Biochemist: A glutamate juts from the target's last helix, with three arginines of the starting nanobody gathered around it. The target is a four-helix bundle copper-binding protein from Flavobacteriales.

Target sequence: MRNEKLINALGNCINHCNYCADACLDEDNVKMMKDCIRIDRVCAEACAALNQILATSYSDVNALVEYCKKVCQDCADECDKHDHQHCKDCAQACRECVEACEVYLA

Starting nanobody: QVQLAETGGGLVQPGGARTLSCAASESDIRVILMGWYRQAPGKPRELVAEIWRRGATYYGDSLKGRFTISRDNAANTVNLQMNNLAPEDTALYYCNAYIDRGGRVREYWGQGTQVTVSS

Computed backbone of the complex, before any changes:
């Protein structure tokens, strides 16, 4: 499939970001998770848009790949502030997505 | 300049084994993705195996199970263990890498190392 490396990384990242945002709502002090929830949701939306476009033959995508790379890095940095497993897993998936964006833009 | 050095090619009998190695030449680099492609005469170049910096591995569709890619703890060397080699594995094997140097990621190719499996 065209762009399979980046499409797979985006899919995994989308899933982890959506799960992490939902899991944050069940934490005892949900107010402390507000920034994590927000960036998880932003990251999932941006990555979903890019993922769907990459499945087409439309090629003028580099600006969106750069944006997704930045948001994935921001999401990983925010998730790293928290000591919950869903945050650690999400940060890992986001960092893998950053690297997939880097390879795509090479 | 970053260069990729491939070693381990040569002649092998059917059923034999070989390990290919590829090393990146510079320090102070971040190797994001390394792997191997191969090209037999008259055929297109195809993915053999690749390994990402964080450990994920992927193999060409017809090669899974006989070949294993691994990464040295030094992080700049990748090895391809090839087992139960057959004449159809005869090809020029190329190291490929995506390497971050100074914030810029570039693709690199080795010159290739020949593996020949005699019948």
């Amino acid at each position: 499939m065209r762009n399979e490396k980046l499409i797979n990384a985006l899919g995994n990242c989308i899933n982890h970001c959506n799960y992490c945002a939902d899991a944050c709502l069940d934490e005892d002090n949900v107010k402390m998770m507000k920034d994590c929830i927000r960036i998880d949701r932003v990251c999932a939306e941006a990555c979903a848009a890019l993922n769907q476009i990459l499945a087409t033959s439309y090629s003028d995508v580099n600006a969106l790949v750069e944006y997704c790379k930045k948001v994935c890095q921001d999401c990983a940095d925010e998730c790293d502030k928290h000591d919950h497993q869903h945050c650690k897993d999400c940060a890992q998936a986001c960092r893998e997505c950053v690297e997939a964006c880097e390879v795509y833009l090479a | 300049q970053v260069q990729l050095a491939e070693t381990g090619g040569g002649l092998v009998q059917p059923g034999g084994a070989r390990t290919l190695s590829c090393a990146a030449s510079e320090s102070d680099i971040r190797v994001i993705l390394m792997g191997w492609y191969r090209q037999a005469p008259g055929k297109p170049r195809e993915l053999v195996a690749e390994i990402w910096r964080r450990g994920a591995t992927y193999y060409g569709d017809s090669l899974k199970g006989r070949f294993t890619i691994s990464r040295d703890n030094a992080a700049n060397t990748v090895n391809l263990q090839m087992n139960n080699l057959a004449p159809e594995d005869t090809a020029l094997y190329y190291c490929n890498a995506y390497i971050d140097r100074g914030g810029r990621v570039r693709e690199y190719w080795g010159q290739g190392t020949q593996v020949t499996v005699s019948s």

Structural biologist: That is the target's Glu99, numbering each chain sequentially, and it pairs with the binder's Arg30, Arg53 and Arg54. Nearby, the target offers nonpolar Ala100, Val103 and Ala106, plus Lys5 on its first helix. All structures and binding effects here are computed, with no experimental measurement behind them.

Biochemist: Each design mutates the best nanobody so far, the parent. What do I32L, L33F and Y98T do?

Structural biologist: The predicted effect is strongly negative. Ile32 and Leu33 in CDR1 and Tyr98 in CDR3 all cover the target's Val103 in the parent. The mutant cannot be placed reliably, and no single mutation can be blamed.

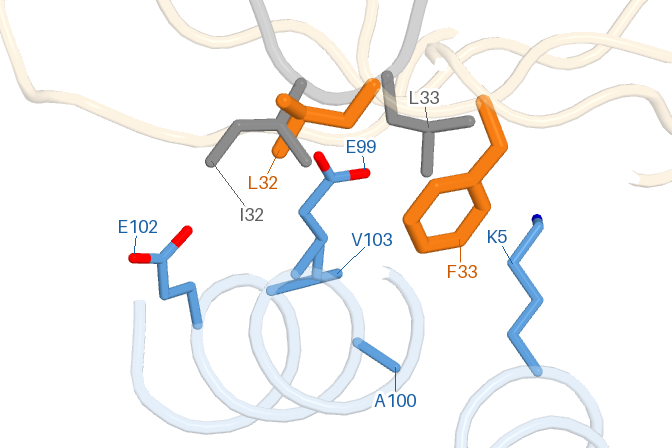
I32L and L33F near the target's Lys5, Glu99 and Val103, with old side chains gray, new ones orange and target residues blue. Here and below, any dashes link polar atoms that lie close in one sampled model; the text counts only contacts that most of the models share.

Biochemist: And I32Y, R54D and Y98K?

Structural biologist: Predicted affinity is far lower, and the binding mode is uncertain. Aspartate replaces CDR2's Arg54, a salt-bridge partner of the target's Glu99, while lysine puts charge where Tyr98 met nonpolar surface.

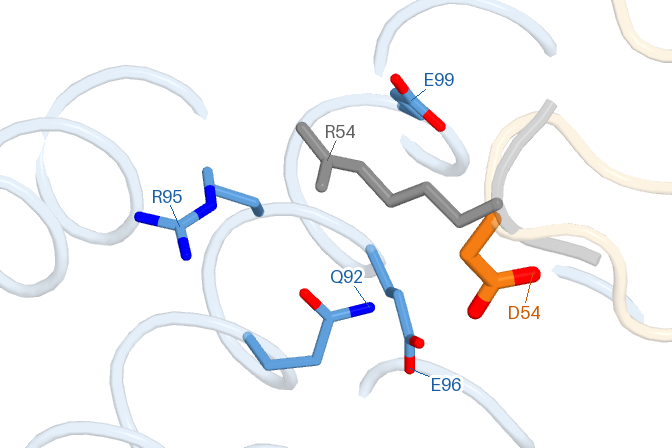
R54D, overlaid on the parent's pose, by the target's Arg95, Glu96 and Glu99.

Biochemist: What about I32N, R54G and V105S?

Structural biologist: They are predicted to be very harmful, leaving no dependable complex. The binder's Ile32 and Val105 both rest against the target's Glu102, so small polar replacements may sacrifice packing, and glycine removes a side chain altogether.

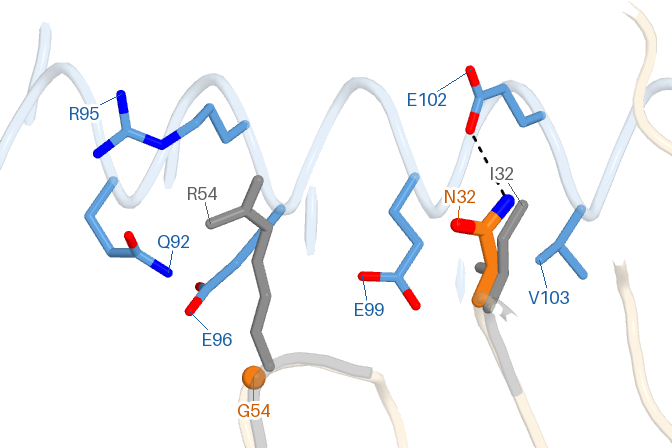
R54G and I32N beside the target's Glu96, Glu99 and Val103.

Biochemist: Does I32Y matter by itself?

Structural biologist: Alone, its predicted effect is severely negative. Isoleucine nestles against the target's Glu99, Glu102 and Val103, whereas the tyrosine design finds no convincing fit. The ring is probably too bulky.

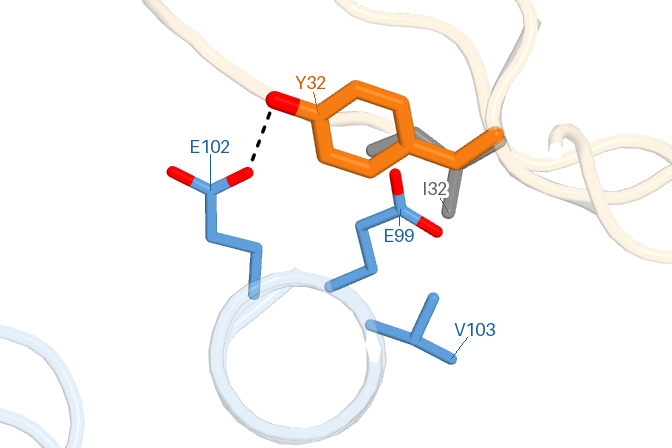
I32Y among the target's Glu99, Glu102 and Val103.

Biochemist: How about Y98F?

Structural biologist: It is predicted to be harmless, without a gain, so the parent stays. Either ring lies against the target's Val103 and Ala106, suggesting the hydroxyl is dispensable.

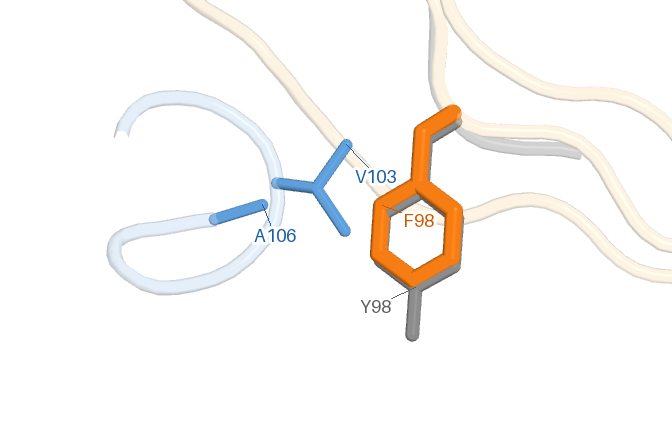
Y98F next to the target's Val103 and Ala106.

Biochemist: And I32V, R54Y and Y98V together?

Structural biologist: Predicted affinity is about unchanged, and none is kept. Contacts shrink: Val32 retains only the target's Glu99, Tyr54 only Glu96, and Val98 only Val103. Valine may be tolerated at 32 because it branches like isoleucine, though gains and losses could be cancelling.

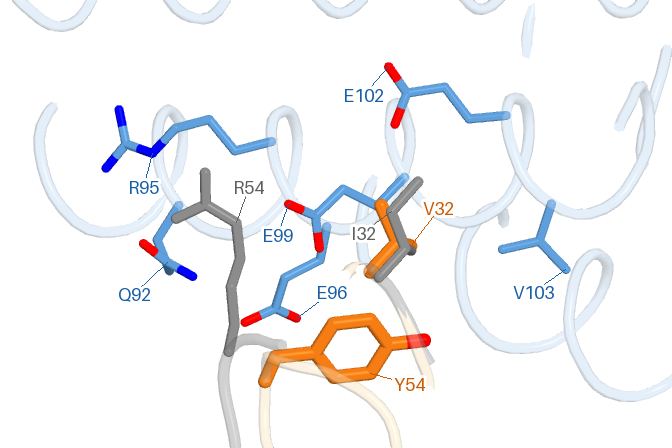
R54Y and I32V near the target's Glu96, Glu99 and Val103.

Biochemist: What happens with I32M?

Structural biologist: Predicted affinity is much lower, with no trustworthy pose to replace Ile32's contacts. Methionine is hydrophobic too, but long and flexible, so shape seems to matter here.

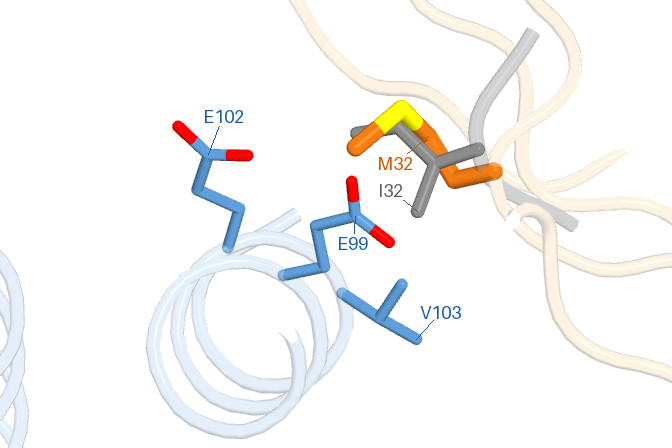
I32M by the target's Glu99, Glu102 and Val103.

Biochemist: Take L33P, R53W and Y98M.

Structural biologist: The trio is predicted to be very harmful, and its placement is unresolved. Proline may distort CDR1 where Leu33 touches the target's Lys5 and Val103, and tryptophan cannot reproduce Arg53's salt bridge to Glu99.

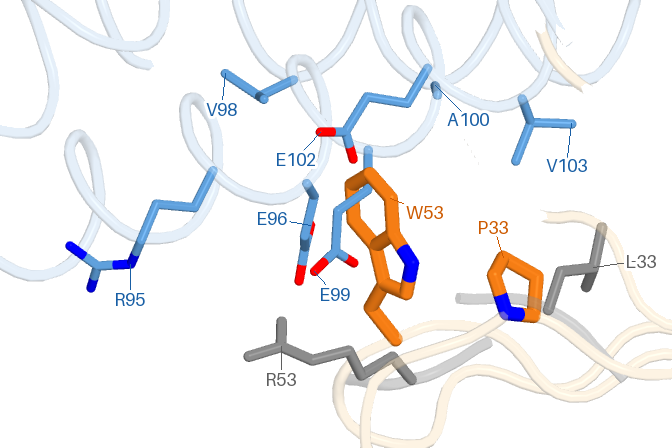
R53W and L33P, overlaid on the parent's pose, near the target's Glu99 and Val103.

Biochemist: What of W52L, R53K and R106L?

Structural biologist: The predicted effect is sharply negative. Trp52 in CDR2 had covered the target's Lys5, Ala100 and Val103, Arg53 had paired with Glu99, and the binder's Arg106 had grazed the target's Ala106. No replacement holds a lasting contact. Arg54 loses its salt bridge too, although the binder's Tyr58 now reaches Lys5.

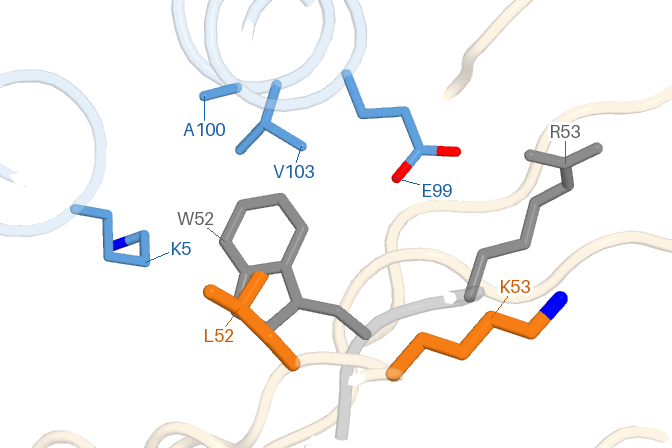
W52L and R53K facing the target's Lys5, Glu99, Ala100 and Val103.

Biochemist: And the charge reversal R54E?

Structural biologist: The predicted effect is positive, making this the parent. Arg54 sat near the target's like-charged Arg95; Glu54 forms a salt bridge with it, hydrogen-bonds to Gln92 and makes backbone hydrogen bonds with Gln92 and Glu99. That apparently outweighs putting an acid near Glu99, which loses its salt bridges to all three binder arginines.

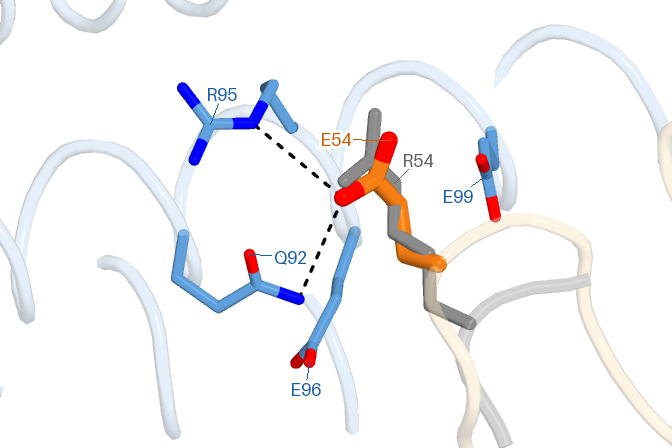
R54E among the target's Gln92, Arg95, Glu96 and Glu99.

Biochemist: From there, L33F and R53K?

Structural biologist: Predicted affinity is far lower. Residue 33 still meets the target's Val103 and residue 53 still skims Glu99, but the binder's Trp52 loses Lys5. So small a contact change hardly explains the drop.

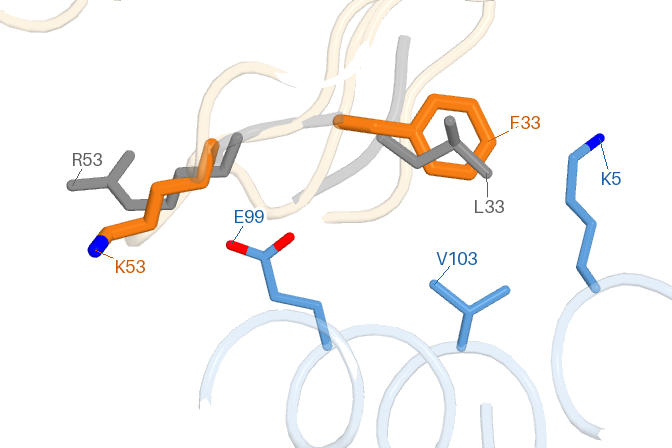
L33F and R53K near the target's Lys5, Glu99 and Val103.

Biochemist: What does R53E do?

Structural biologist: It is predicted to be very harmful. A light touch on the target's Glu99 becomes a like-charge encounter, presumably repulsive. The binder's Arg30 switches from Glu102 to Glu99, and its Glu54 loses the backbone bond to Gln92 and the packing against Arg95.

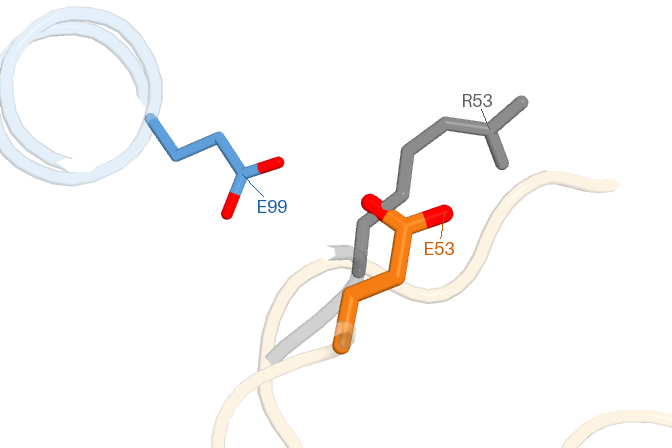
R53E beside the target's Glu99.

Biochemist: How do W52Y, R53P and E54F fare?

Structural biologist: Predicted affinity is higher, and all three carry forward. Phe54 gives up glutamate's polar bonds and lies along the target's Glu96 and Glu99, Pro53 settles against Glu99, and Tyr52 keeps only Lys5 and Ala100. The binder's Leu33 and Glu50 gain packing against Lys5, and Tyr58 against Glu4. The fit may be snugger, but the credit is shared.

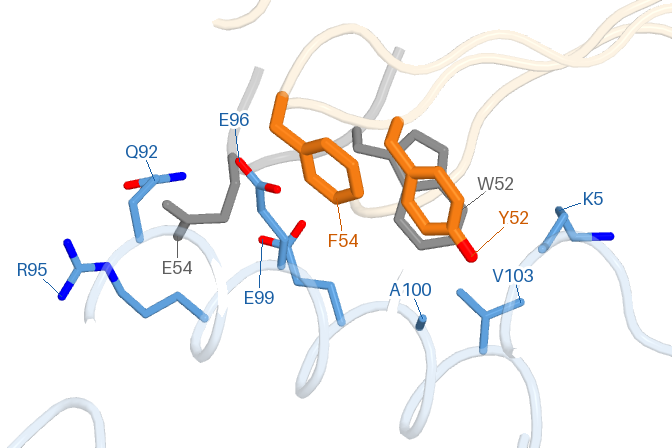
E54F and W52Y near the target's Lys5, Glu96, Glu99 and Ala100.

Biochemist: Then I32D, L33M and F54H?

Structural biologist: Their predicted effect is heavily negative, and no reliable arrangement emerges. Aspartate replaces Ile32 between the target's Glu99 and Glu102, which invites repulsion, though the other mutations may contribute.

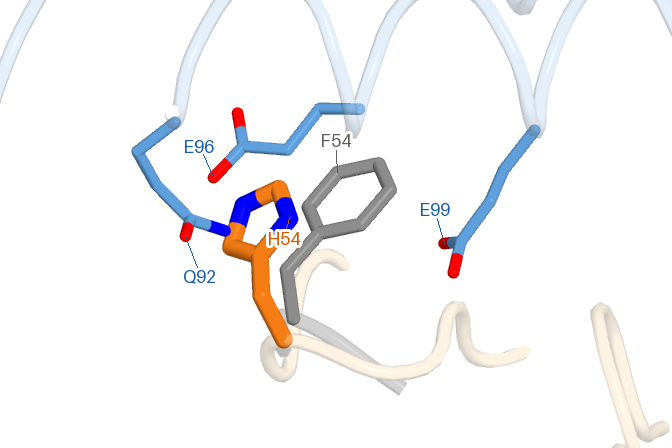
F54H, overlaid on the parent's pose, by the target's Gln92, Glu96 and Glu99.

Biochemist: And Y52F with P53R?

Structural biologist: The pair is predicted to be helpful and becomes the parent. Phe52 meets the target's Lys5 and Ala100 as tyrosine did, while Arg53 keeps proline's contact with Glu99 and adds a salt bridge. That bridge is a plausible cause, but neither mutation is isolated.

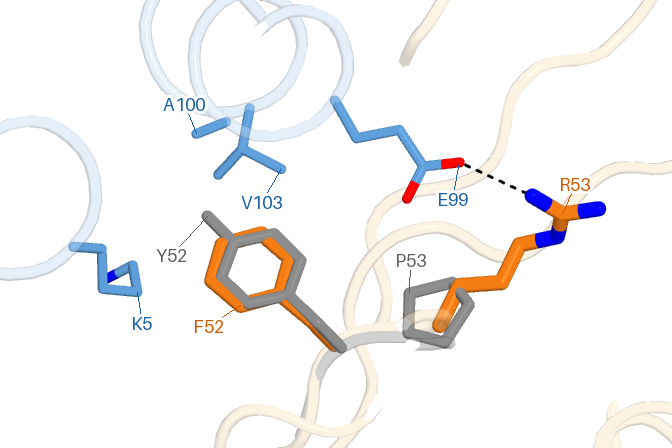
Y52F and P53R against the target's Lys5, Glu99 and Ala100.

Biochemist: What follows from R30N, F52D and R53Y?

Structural biologist: Much lower predicted affinity, and no credible docking. The binder loses both arginines that pair with the target's Glu99, and an acid replaces the ring over Ala100.

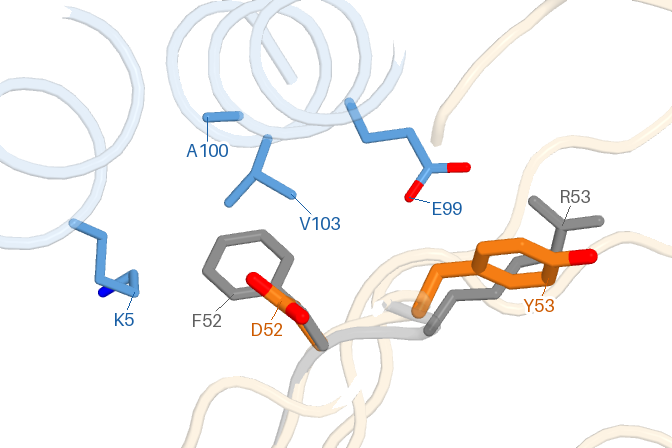
F52D and R53Y, overlaid on the parent's pose, near the target's Lys5, Glu99 and Ala100.

Biochemist: How about R30K, F52Y and D100H?

Structural biologist: The predicted effect is negative. Arg30 bridged the target's Glu99 and Glu102, whereas Lys30 only brushes Glu99. Tyr52 keeps the same partners, and His100 removes the binder's like charge near Glu102 but scarcely reaches it. The lost bridges seem the likeliest cost.

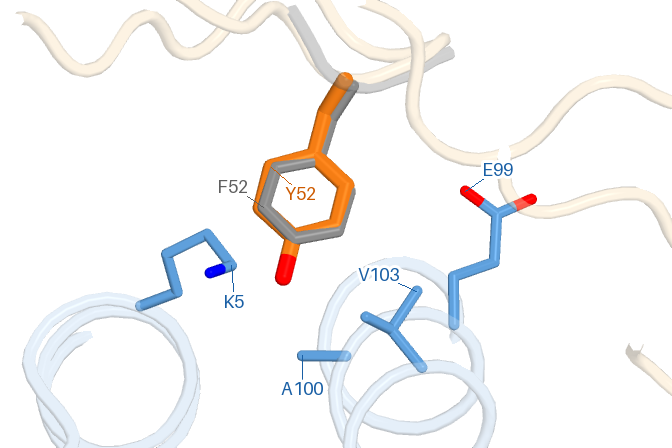
F52Y beside the target's Lys5 and Ala100.

Biochemist: And Y58L?

Structural biologist: It is predicted to be harmful. Tyr58 in CDR2 leans on the target's Glu4 and Lys5 and hydrogen-bonds to Asn8. Leucine keeps only Glu4, probably because it is shorter and lacks a hydroxyl.

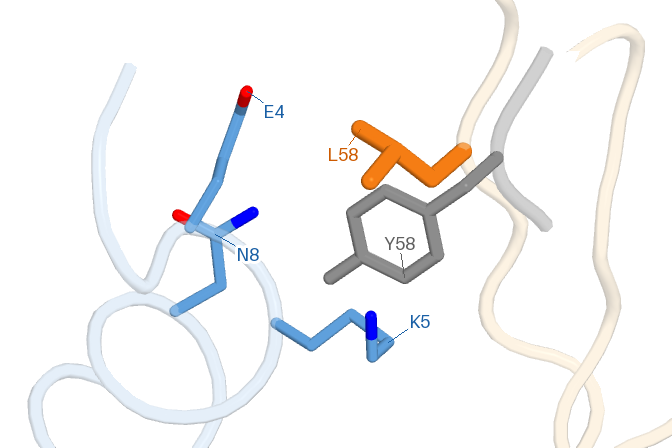
Y58L by the target's Glu4, Lys5 and Asn8.

Biochemist: Which design is best overall?

Structural biologist: The one reached through Y52F and P53R. It differs from the start only by W52F and R54F, with a confidently modelled interface and much higher predicted affinity.

Final nanobody: QVQLAETGGGLVQPGGARTLSCAASESDIRVILMGWYRQAPGKPRELVAEIFRFGATYYGDSLKGRFTISRDNAANTVNLQMNNLAPEDTALYYCNAYIDRGGRVREYWGQGTQVTVSS

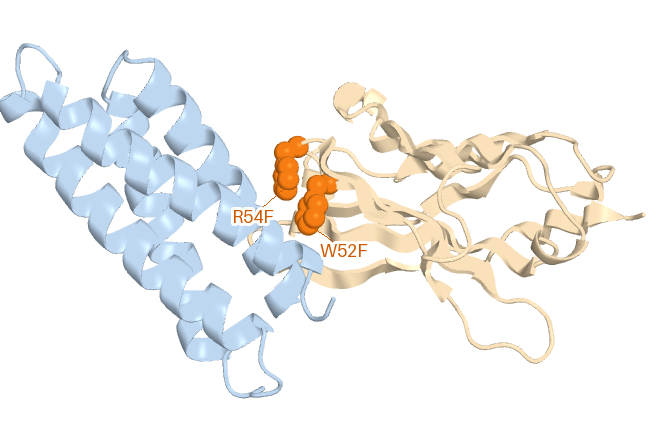
The final complex, with the target pale blue, the binder pale orange and side chains that differ from the start as orange spheres.

Biochemist: So what does this target want from a binder?

Structural biologist: The predictions favor arginines at binder positions 30 and 53 for the target's Glu99, with Arg30 also reaching Glu102. They favor compact, branched Ile32, with Leu33 and Tyr98 or Phe98 around the target's Val103, and the binder's Val105 against Ala106. In CDR2 they favor Phe52 over the target's Lys5 and Ala100, Phe54 along Glu96 and Glu99, Glu50 paired with Lys5, and Tyr58 reaching Asn8. They argue against long or bulky side chains at 32, an acid at 53 and leucine at 58. Losing the ring at 52 or the arginine at 30 also looks risky, though that evidence comes only from combined mutations.